Q: The target is a restriction endonuclease type IV Mrr domain-containing protein from Acidobacteriota, possibly just one domain of it: MKSTRVPNEMESRAAEALDALLHSVSSIKTRDIKFQPAHRKTDILADINVFGKNHKLVCSVADGQPDGVKKALDKLRTSADSKKGDATPVLITSHLSAQDRAMCEERRVGFLDLEGNARLVVDEIFIGKRSVGSAAPAHHRSATSLPA

The starting design is a 75-residue minibinder: SEAFRREAIRRAEELFEALVAAVGENPDRRPRPEVDVVDGRRRYTARTDPRNPDRVHFIAIGPGGRVIAVFELRR

Predicted complex (target, then binder):
């Protein structure tokens, strides 16, 4: 990791989790993961290579405040870096509720938490991880039957 | 094309959700999915690890035999 600013502890853990996720996919080569300068709206930039093609992951880290996920998603939406055609927006947080996951999916934002859950689409690669110990699946499973 | 990629990803997500549901509905029975979905030049094959029943790991294999999706569900 190279950066001119000092990341906070949550940003450091987010970068480590992202690095581990990317290394779990053999079709992805991680070129660099760096913390963005303070004037940028987003926190982490990853330069990766997928099947010989360069891609960028533009990441915002939610800080666990009540509005943290929404604020991080708003930063991704307004960032110029997130609007480039080779960029994929990603939310990283310590915990993702089912509501937060739905919000990411609605906004077409990838996500990664520190509990072993992830959903990320990079070019042709779908990455999905689910841990039974996470909080999200219980509400989905307890709903009354809806056929679709 | 972009439309083609979106459809391929949607089908991968549908496979993931079906496998999650199958594991949740029958926790004592491991699914036996080797599901081949042919969509143009893409093929989605999902496999479970029979040696680790508390962990369900799936790999989708695309054209040229390359891994294009990784699914992991831990109970």
């Amino acid at each position: 990791m190279k950066s001119t600013r000092v990341p906070n502890e949550m940003e450091s853990r987010a970068a480590e989790a992202l690095d581990a996720l990317l290394h779990s996919v053999s079709s992805i080569k991680t070129r660099d993961i760096k913390f963005q300068p303070a004037h940028r709206k987003t926190d982490i930039l990853a330069d990766i290579n997928v099947f010989g093609k360069n891609h960028k992951l533009v990441c915002s880290v939610a800080d666990g405040q009540p509005d943290g996920v929404k604020k991080a998603l708003d930063k991704l939406r307004t960032s110029a870096d997130s609007k480039k055609g080779d960029a994929t927006p990603v939310l990283i947080t310590s915990h993702l509720s089912a509501q937060d996951r739905a919000m990411c999916e609605e906004r077409r934002v990838g996500f990664l938490d520190l509990e072993g859950n992830a959903r990320l689409v990079v070019d042709e690669i779908f990455i999905g991880k689910r841990s039974v110990g996470s909080a999200a699946p219980a509400h989905h499973r307890s709903a009354t039957s809806l056929p679709a | 094309s972009e439309a083609f990629r979106r459809e391929a990803i949607r089908r991968a997500e549908e496979l993931f959700e079906a496998l999650v549901a199958a594991v949740g509905e029958n926790p004592d029975r491991r699914p036996r999915p080797e599901v081949d979905v042919v969509d143009g030049r893409r093929r989605y094959t999902a496999r479970t690890d029979p040696r680790n029943p508390d962990r369900v790991h799936f790999i989708a294999i695309g054209p040229g035999g390359r891994v294009i999706a990784v699914f992991e569900l831990r109970r």

Where do they meet?

A: The binder's fourth strand and the loop after it form backbone hydrogen bonds with target F126, G128, R130 and V132. Its first helix lies against target R119, V121, F126 and R130. Every structure and binding outcome here is a computational prediction, not a measurement.

Q: The first round makes R5E, V70A and F71H. In the first helix, R5 forms a salt bridge with target D123 and sits near target K53. In the fourth strand, V70 bonds to the backbone of target F126 and G128, and F71 rests on F126. Might this variant be expected to bind more poorly?

A: Yes, poorer binding is expected, with no reliable placement on the target. E5 may repel D123, or the smaller strand residues may bury less hydrophobic surface, but these effects cannot be separated.

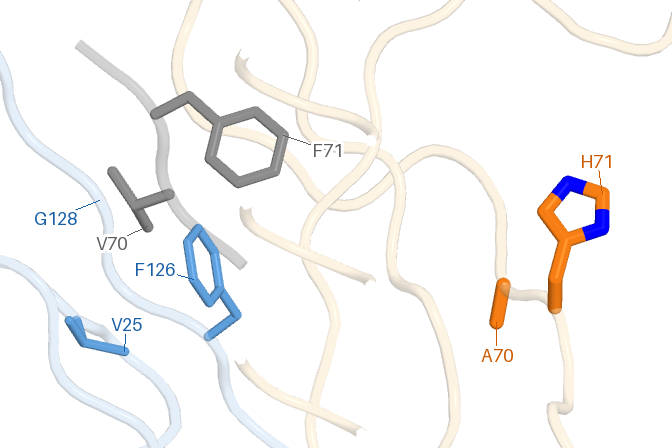
V70A and F71H laid onto the earlier pose near target V25, F126 and G128, with old side chains gray, new ones orange and target residues blue. Dashes in these pictures mark polar contacts in a single prediction; some don't hold up in repeat predictions, and the text doesn't count them.

Q: Next come E17Q, R42A and A69L. Helix residue E17 grazes target R130, R42 in the second strand has no lasting contact, and A69 sits against target F126. Does predicted binding get worse or better?

A: Worse, most likely, and the binding arrangement becomes uncertain. Leucine could crowd F126, though it is not tested alone.

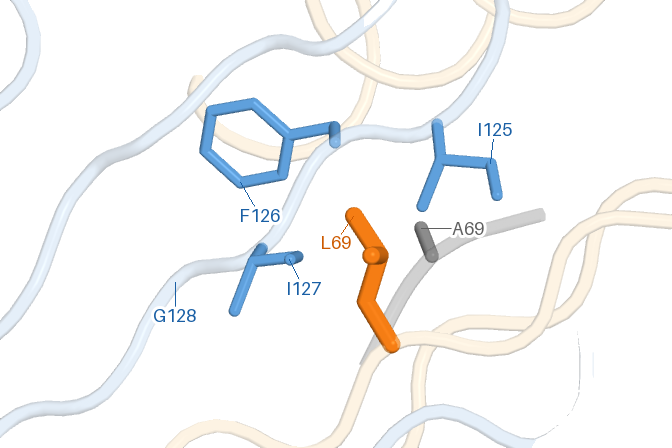
A69L laid onto the earlier pose beside target I125, F126 and I127.

Q: Binder E13 touches target F126 and forms a salt bridge with target R119, while I68 and V70 pair with the target's backbone. Would E13W, I68V and V70M tighten or loosen the grip?

A: Loosen it, according to the prediction, which finds no dependable fit. Losing the salt bridge is one plausible cause.

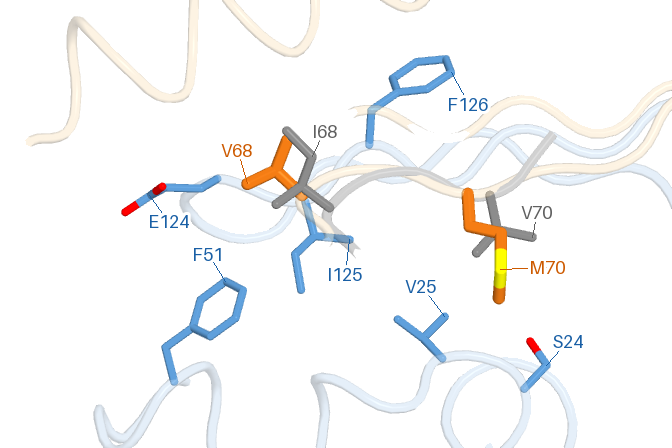
V70M and I68V laid onto the earlier pose near target V25, F51 and F126.

Q: E13L, V70T and L73Y alter that same salt-bridging glutamate and backbone-pairing valine, plus a loop leucine touching target R130. How does this stack up against the best design so far?

A: Behind it in predicted binding, with no clear docking position. Leucine at 13 could offer hydrophobic contact but cannot complement R119's charge, which may contribute.

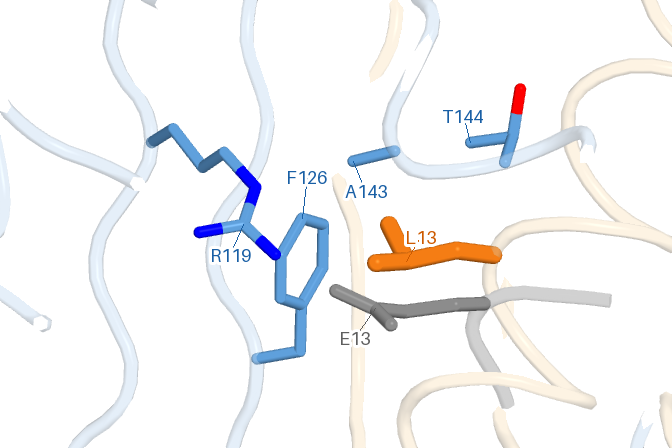
E13L with target R119 and F126.

Q: I9, in the first helix, rests against target V121. Might I9R be expected to bind more poorly?

A: Yes, weaker binding is expected, and the complex is no longer well defined. A long, charged side chain probably suits the nonpolar valine less well than isoleucine does.

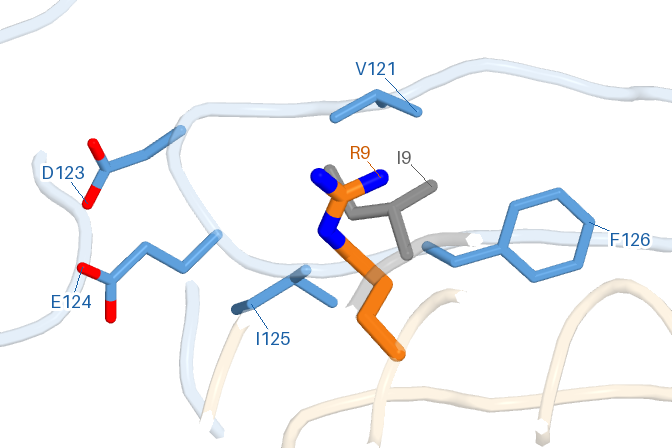
I9R with target V121, D123 and F126.

Q: E13R alone reverses the charge beside target R119 and F126. Is binding predicted to get worse or better?

A: Worse, most likely. No convincing arrangement emerges, plausibly because attraction to R119 becomes repulsion. The starting design remains the best so far.

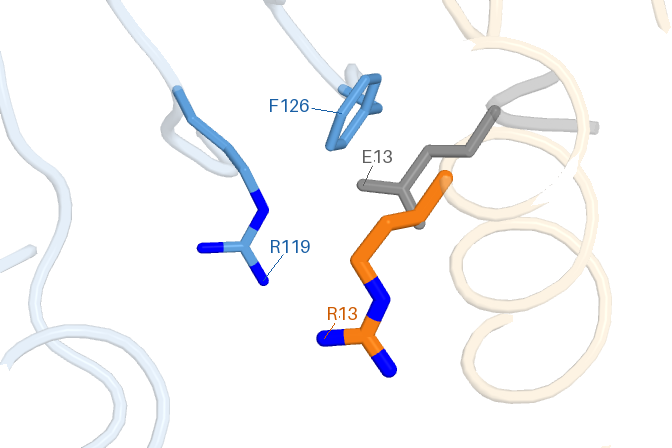
E13R with target R119 and F126.

Q: In the fourth strand, I68 bonds to the backbone of target F126, and A69 sits against that residue. Would I68V with A69G tighten or loosen the grip?

A: Tighten it, the prediction says, so both carry forward. V68 keeps the backbone bond, G69 only brushes target I125 and F126, and binder V70 gains contact with target V25. Smaller side chains may let the strand settle differently, but neither change can take the credit alone.

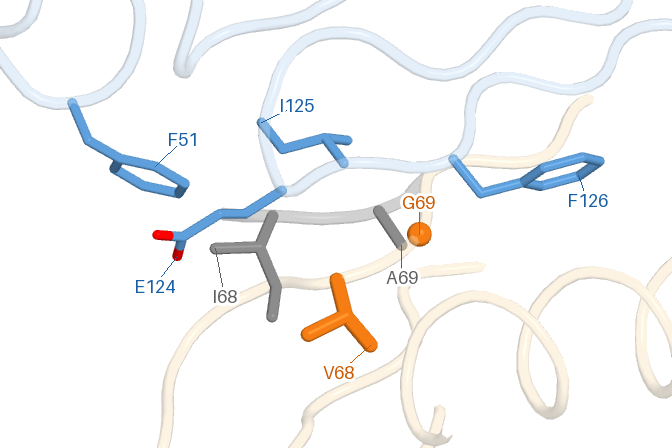
I68V and A69G with target F51, I125 and F126.

Q: In this design E13 still contacts target R119 and F126, and it lies near the like-charged target E105. How does E13W alone stack up against the best design so far?

A: Far behind it in predicted binding, without a trustworthy placement. The salt bridge apparently outweighs any repulsion from E105, although tryptophan's bulk could also hurt.

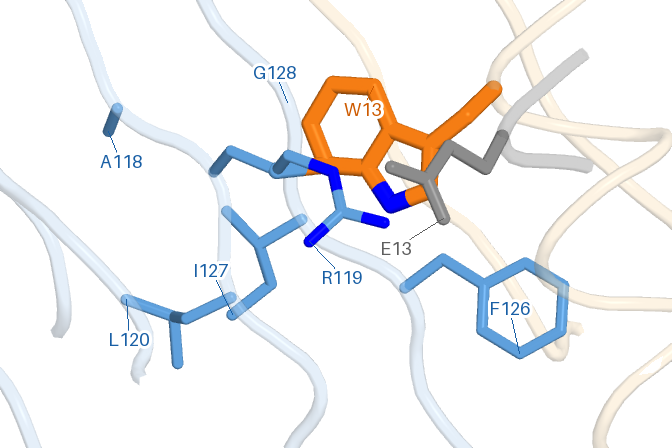
E13W with target R119, L120 and F126.

Q: Now take L15Y and V70S. Helix residue L15 has no regular target contact, while V70 touches target V25 and pairs with the target strand. Might this variant bind more poorly?

A: Yes, far poorer binding is expected, and its position is unresolved. Serine can make the same backbone bonds, but it is less hydrophobic and favors strands less than valine. That may matter, as might an effect of tyrosine on the binder's fold.

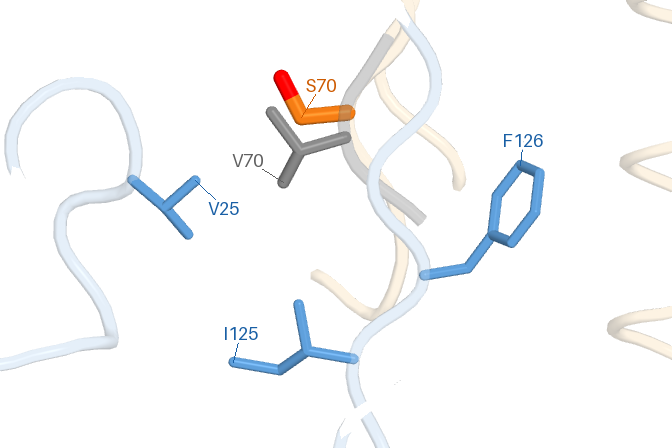
V70S with target V25, I125 and F126.

Q: Helix residue F16 spans target F126, G128, K129 and R130. Binder V67 touches target F51, and R42 has no steady partner. With F16S, R42V and V67W, does predicted binding get worse or better?

A: Much worse, most likely, with no reliable fit. Serine would give up the ring's broad contact, and tryptophan may crowd the strand. Either could be responsible.

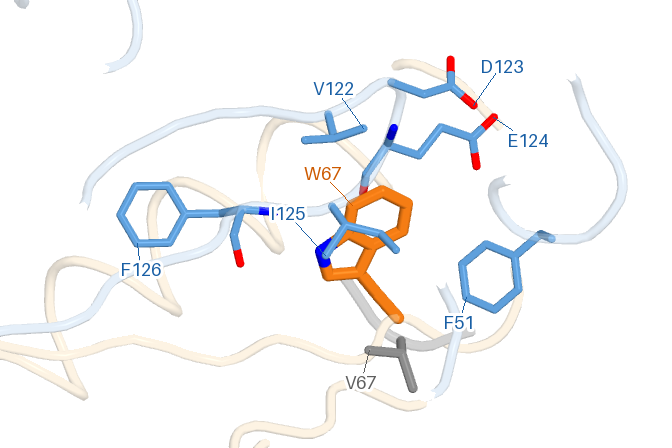
V67W laid onto the earlier pose near target F51, E124 and I125.

Q: Binder E17 now forms salt bridges with target R119 and R130, while its helix neighbor A18 makes no lasting contact. Would E17R with A18N tighten or loosen the grip?

A: Loosen it, by prediction. The binder shifts, and neither new residue holds a steady contact. Replacing an acid with a positive charge beside those arginines is the likely problem, though asparagine may also weaken the helix.

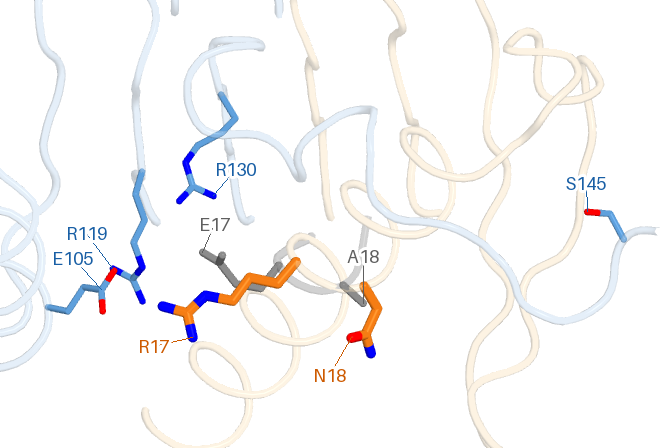
E17R and A18N with target E105, R119 and R130.

Q: R74, in the binder's terminal loop, makes backbone hydrogen bonds with target R130 and V132. How does R74P stack up against the best design so far?

A: Ahead of it in predicted binding, so it is kept. Proline lies against R130 and V132 in place of those bonds, the binder shifts, and its L73 gains contact with R130. Proline has no backbone NH to donate, but its ring may compensate by stiffening the loop and offering nonpolar surface.

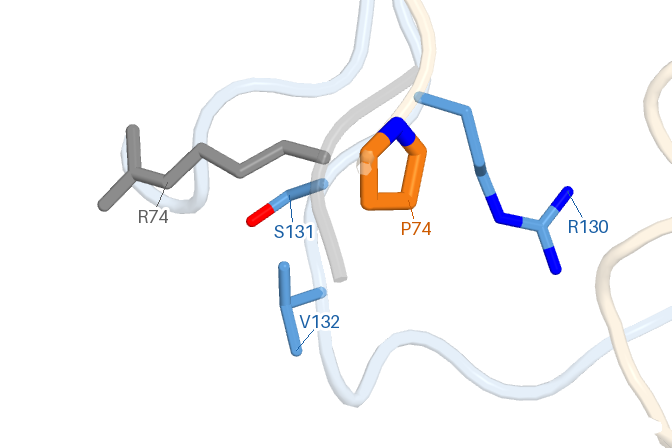
R74P with target R130, S131 and V132.

Q: The next round combines F16S, V67T and E72Q. F16 covers target F126, G128 and K129, and V67 touches target F51. Strand residue E72 has a salt bridge to K129 and backbone bonds to target G128 and R130. Might binding be poorer?

A: Yes, much poorer binding is expected, with no settled arrangement. Losing the phenylalanine ring is again a suspect, but a more polar residue at 67 and the missing charge at 72 cloud the reading.

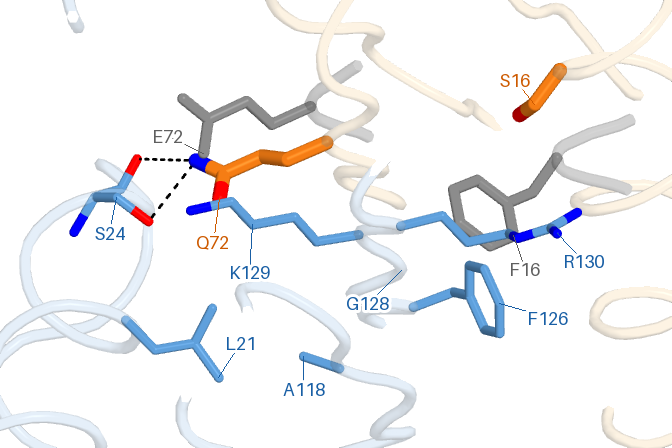
E72Q and F16S with target F126, G128, K129 and R130.

Q: I59 and I61, in the binder's third strand, have no consistent target contact, and G69 skims target I125 and F126. With I59T, I61T and G69A, does predicted binding get worse or better?

A: Much better, most likely, and all three carry forward. The restored alanine sits against F126 and the binder repositions. Its V67 meets target E124, while V68 gains contact with target F51 and a backbone bond to E124. Contacts from binder I9 to E124 and from L73 to target R130 disappear.

Longer strand pairing may explain the gain, perhaps helped by alanine being less flexible than glycine. The threonines still have no steady target partner, so contacts do not reveal their role.

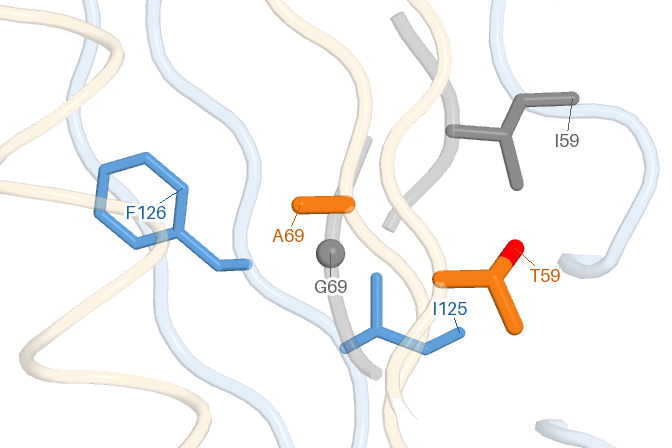
G69A and I59T with target I125 and F126.

Q: Binder F16 now lies across target F126, G128, K129 and R130. Would F16L alone tighten or loosen the grip?

A: Loosen it greatly, the prediction says, leaving the placement uncertain. Hydrophobicity alone seems insufficient. Since G128 has no side chain, a broad, flat ring may cover this stretch in a way leucine cannot.

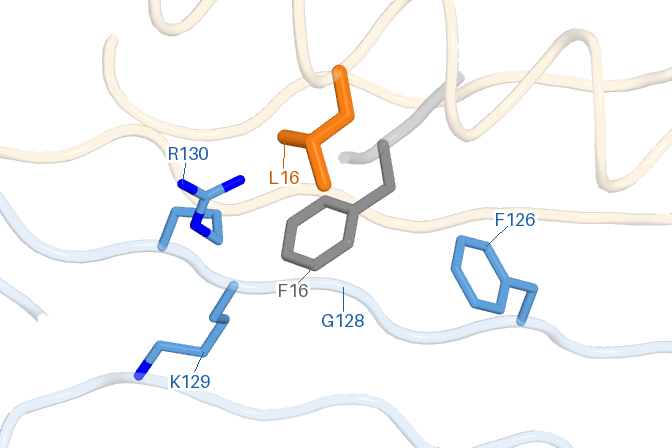
F16L with target F126, G128, K129 and R130.

Q: R5K, E13Y and F16Y all fall in the first helix. R5 touches target D123 and E124, E13 pairs with target R119, and F16 covers the patch around target G128. How does this compare with the best design so far?

A: Far behind it in predicted binding, with no dependable fit. Losing E13's salt bridge could be enough, so it is unclear whether lysine at 5 or tyrosine at 16 would be tolerated alone.

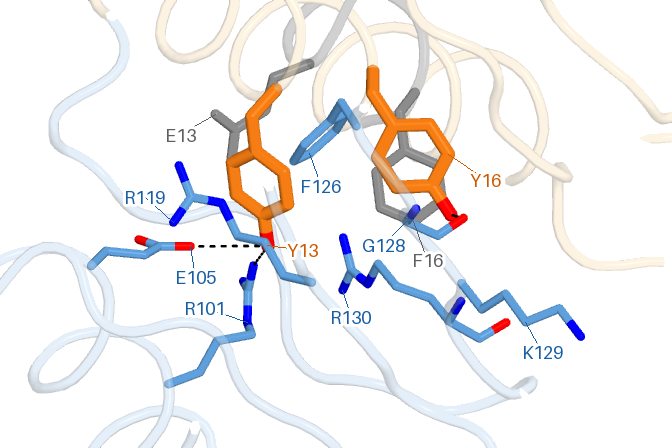
F16Y and E13Y with target R119, F126, G128 and R130.

Q: Binder E72 still has its salt bridge to target K129 and backbone bonds to target G128 and R130. Might E72W be expected to bind more poorly?

A: No, predicted binding is similar, and the change is not kept. Tryptophan preserves the backbone bonds and leans on target S24 and K129. That packing may offset the lost salt bridge.

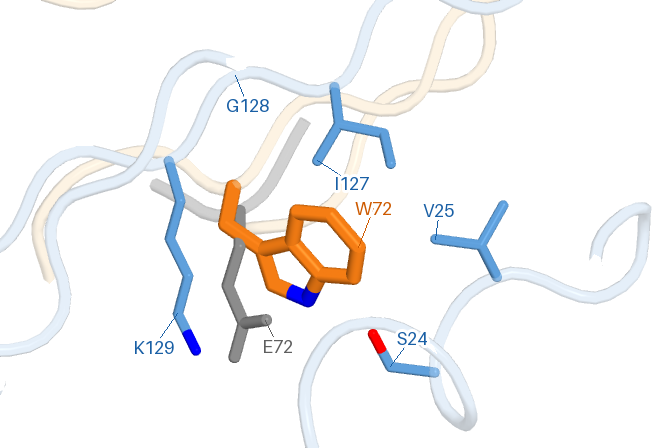
E72W with target S24, G128 and K129.

Q: Which design is best overall?

A: The one carrying I59T, I61T, I68V and R74P, with position 69 back at alanine. It is predicted to bind far better than the start, through a confidently modelled interface: SEAFRREAIRRAEELFEALVAAVGENPDRRPRPEVDVVDGRRRYTARTDPRNPDRVHFTATGPGGRVVAVFELPR

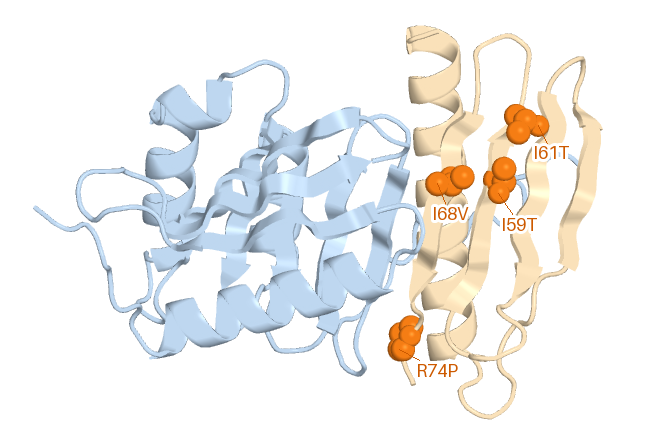
The final complex, with the target pale blue, the binder pale orange and side chains that differ from the start as orange spheres.

Q: What does this target want from a binder?

A: The predictions favor a strand whose positions 68, 70 and 72 pair with the backbone of target E124, F126, G128 and R130. In the best design, V68 also meets target F51 and I125, A69 and F71 rest on F126, and P74 lies against target R130 to V132. Position 72 accepts glutamate or tryptophan. The threonines at 59 and 61 are supported only together with A69.

On the helix, they favor hydrophobic I9 against target V121, phenylalanine at 16 over the target strand, and acids at 13 and 17 facing target R119 and R130.

They argue against arginine at 9 or 13, tryptophan at 13 and leucine at 16. Arginine at 17, leucine at 69 and replacements for V67 or V70 also look unfavorable, though that evidence comes only from combined changes.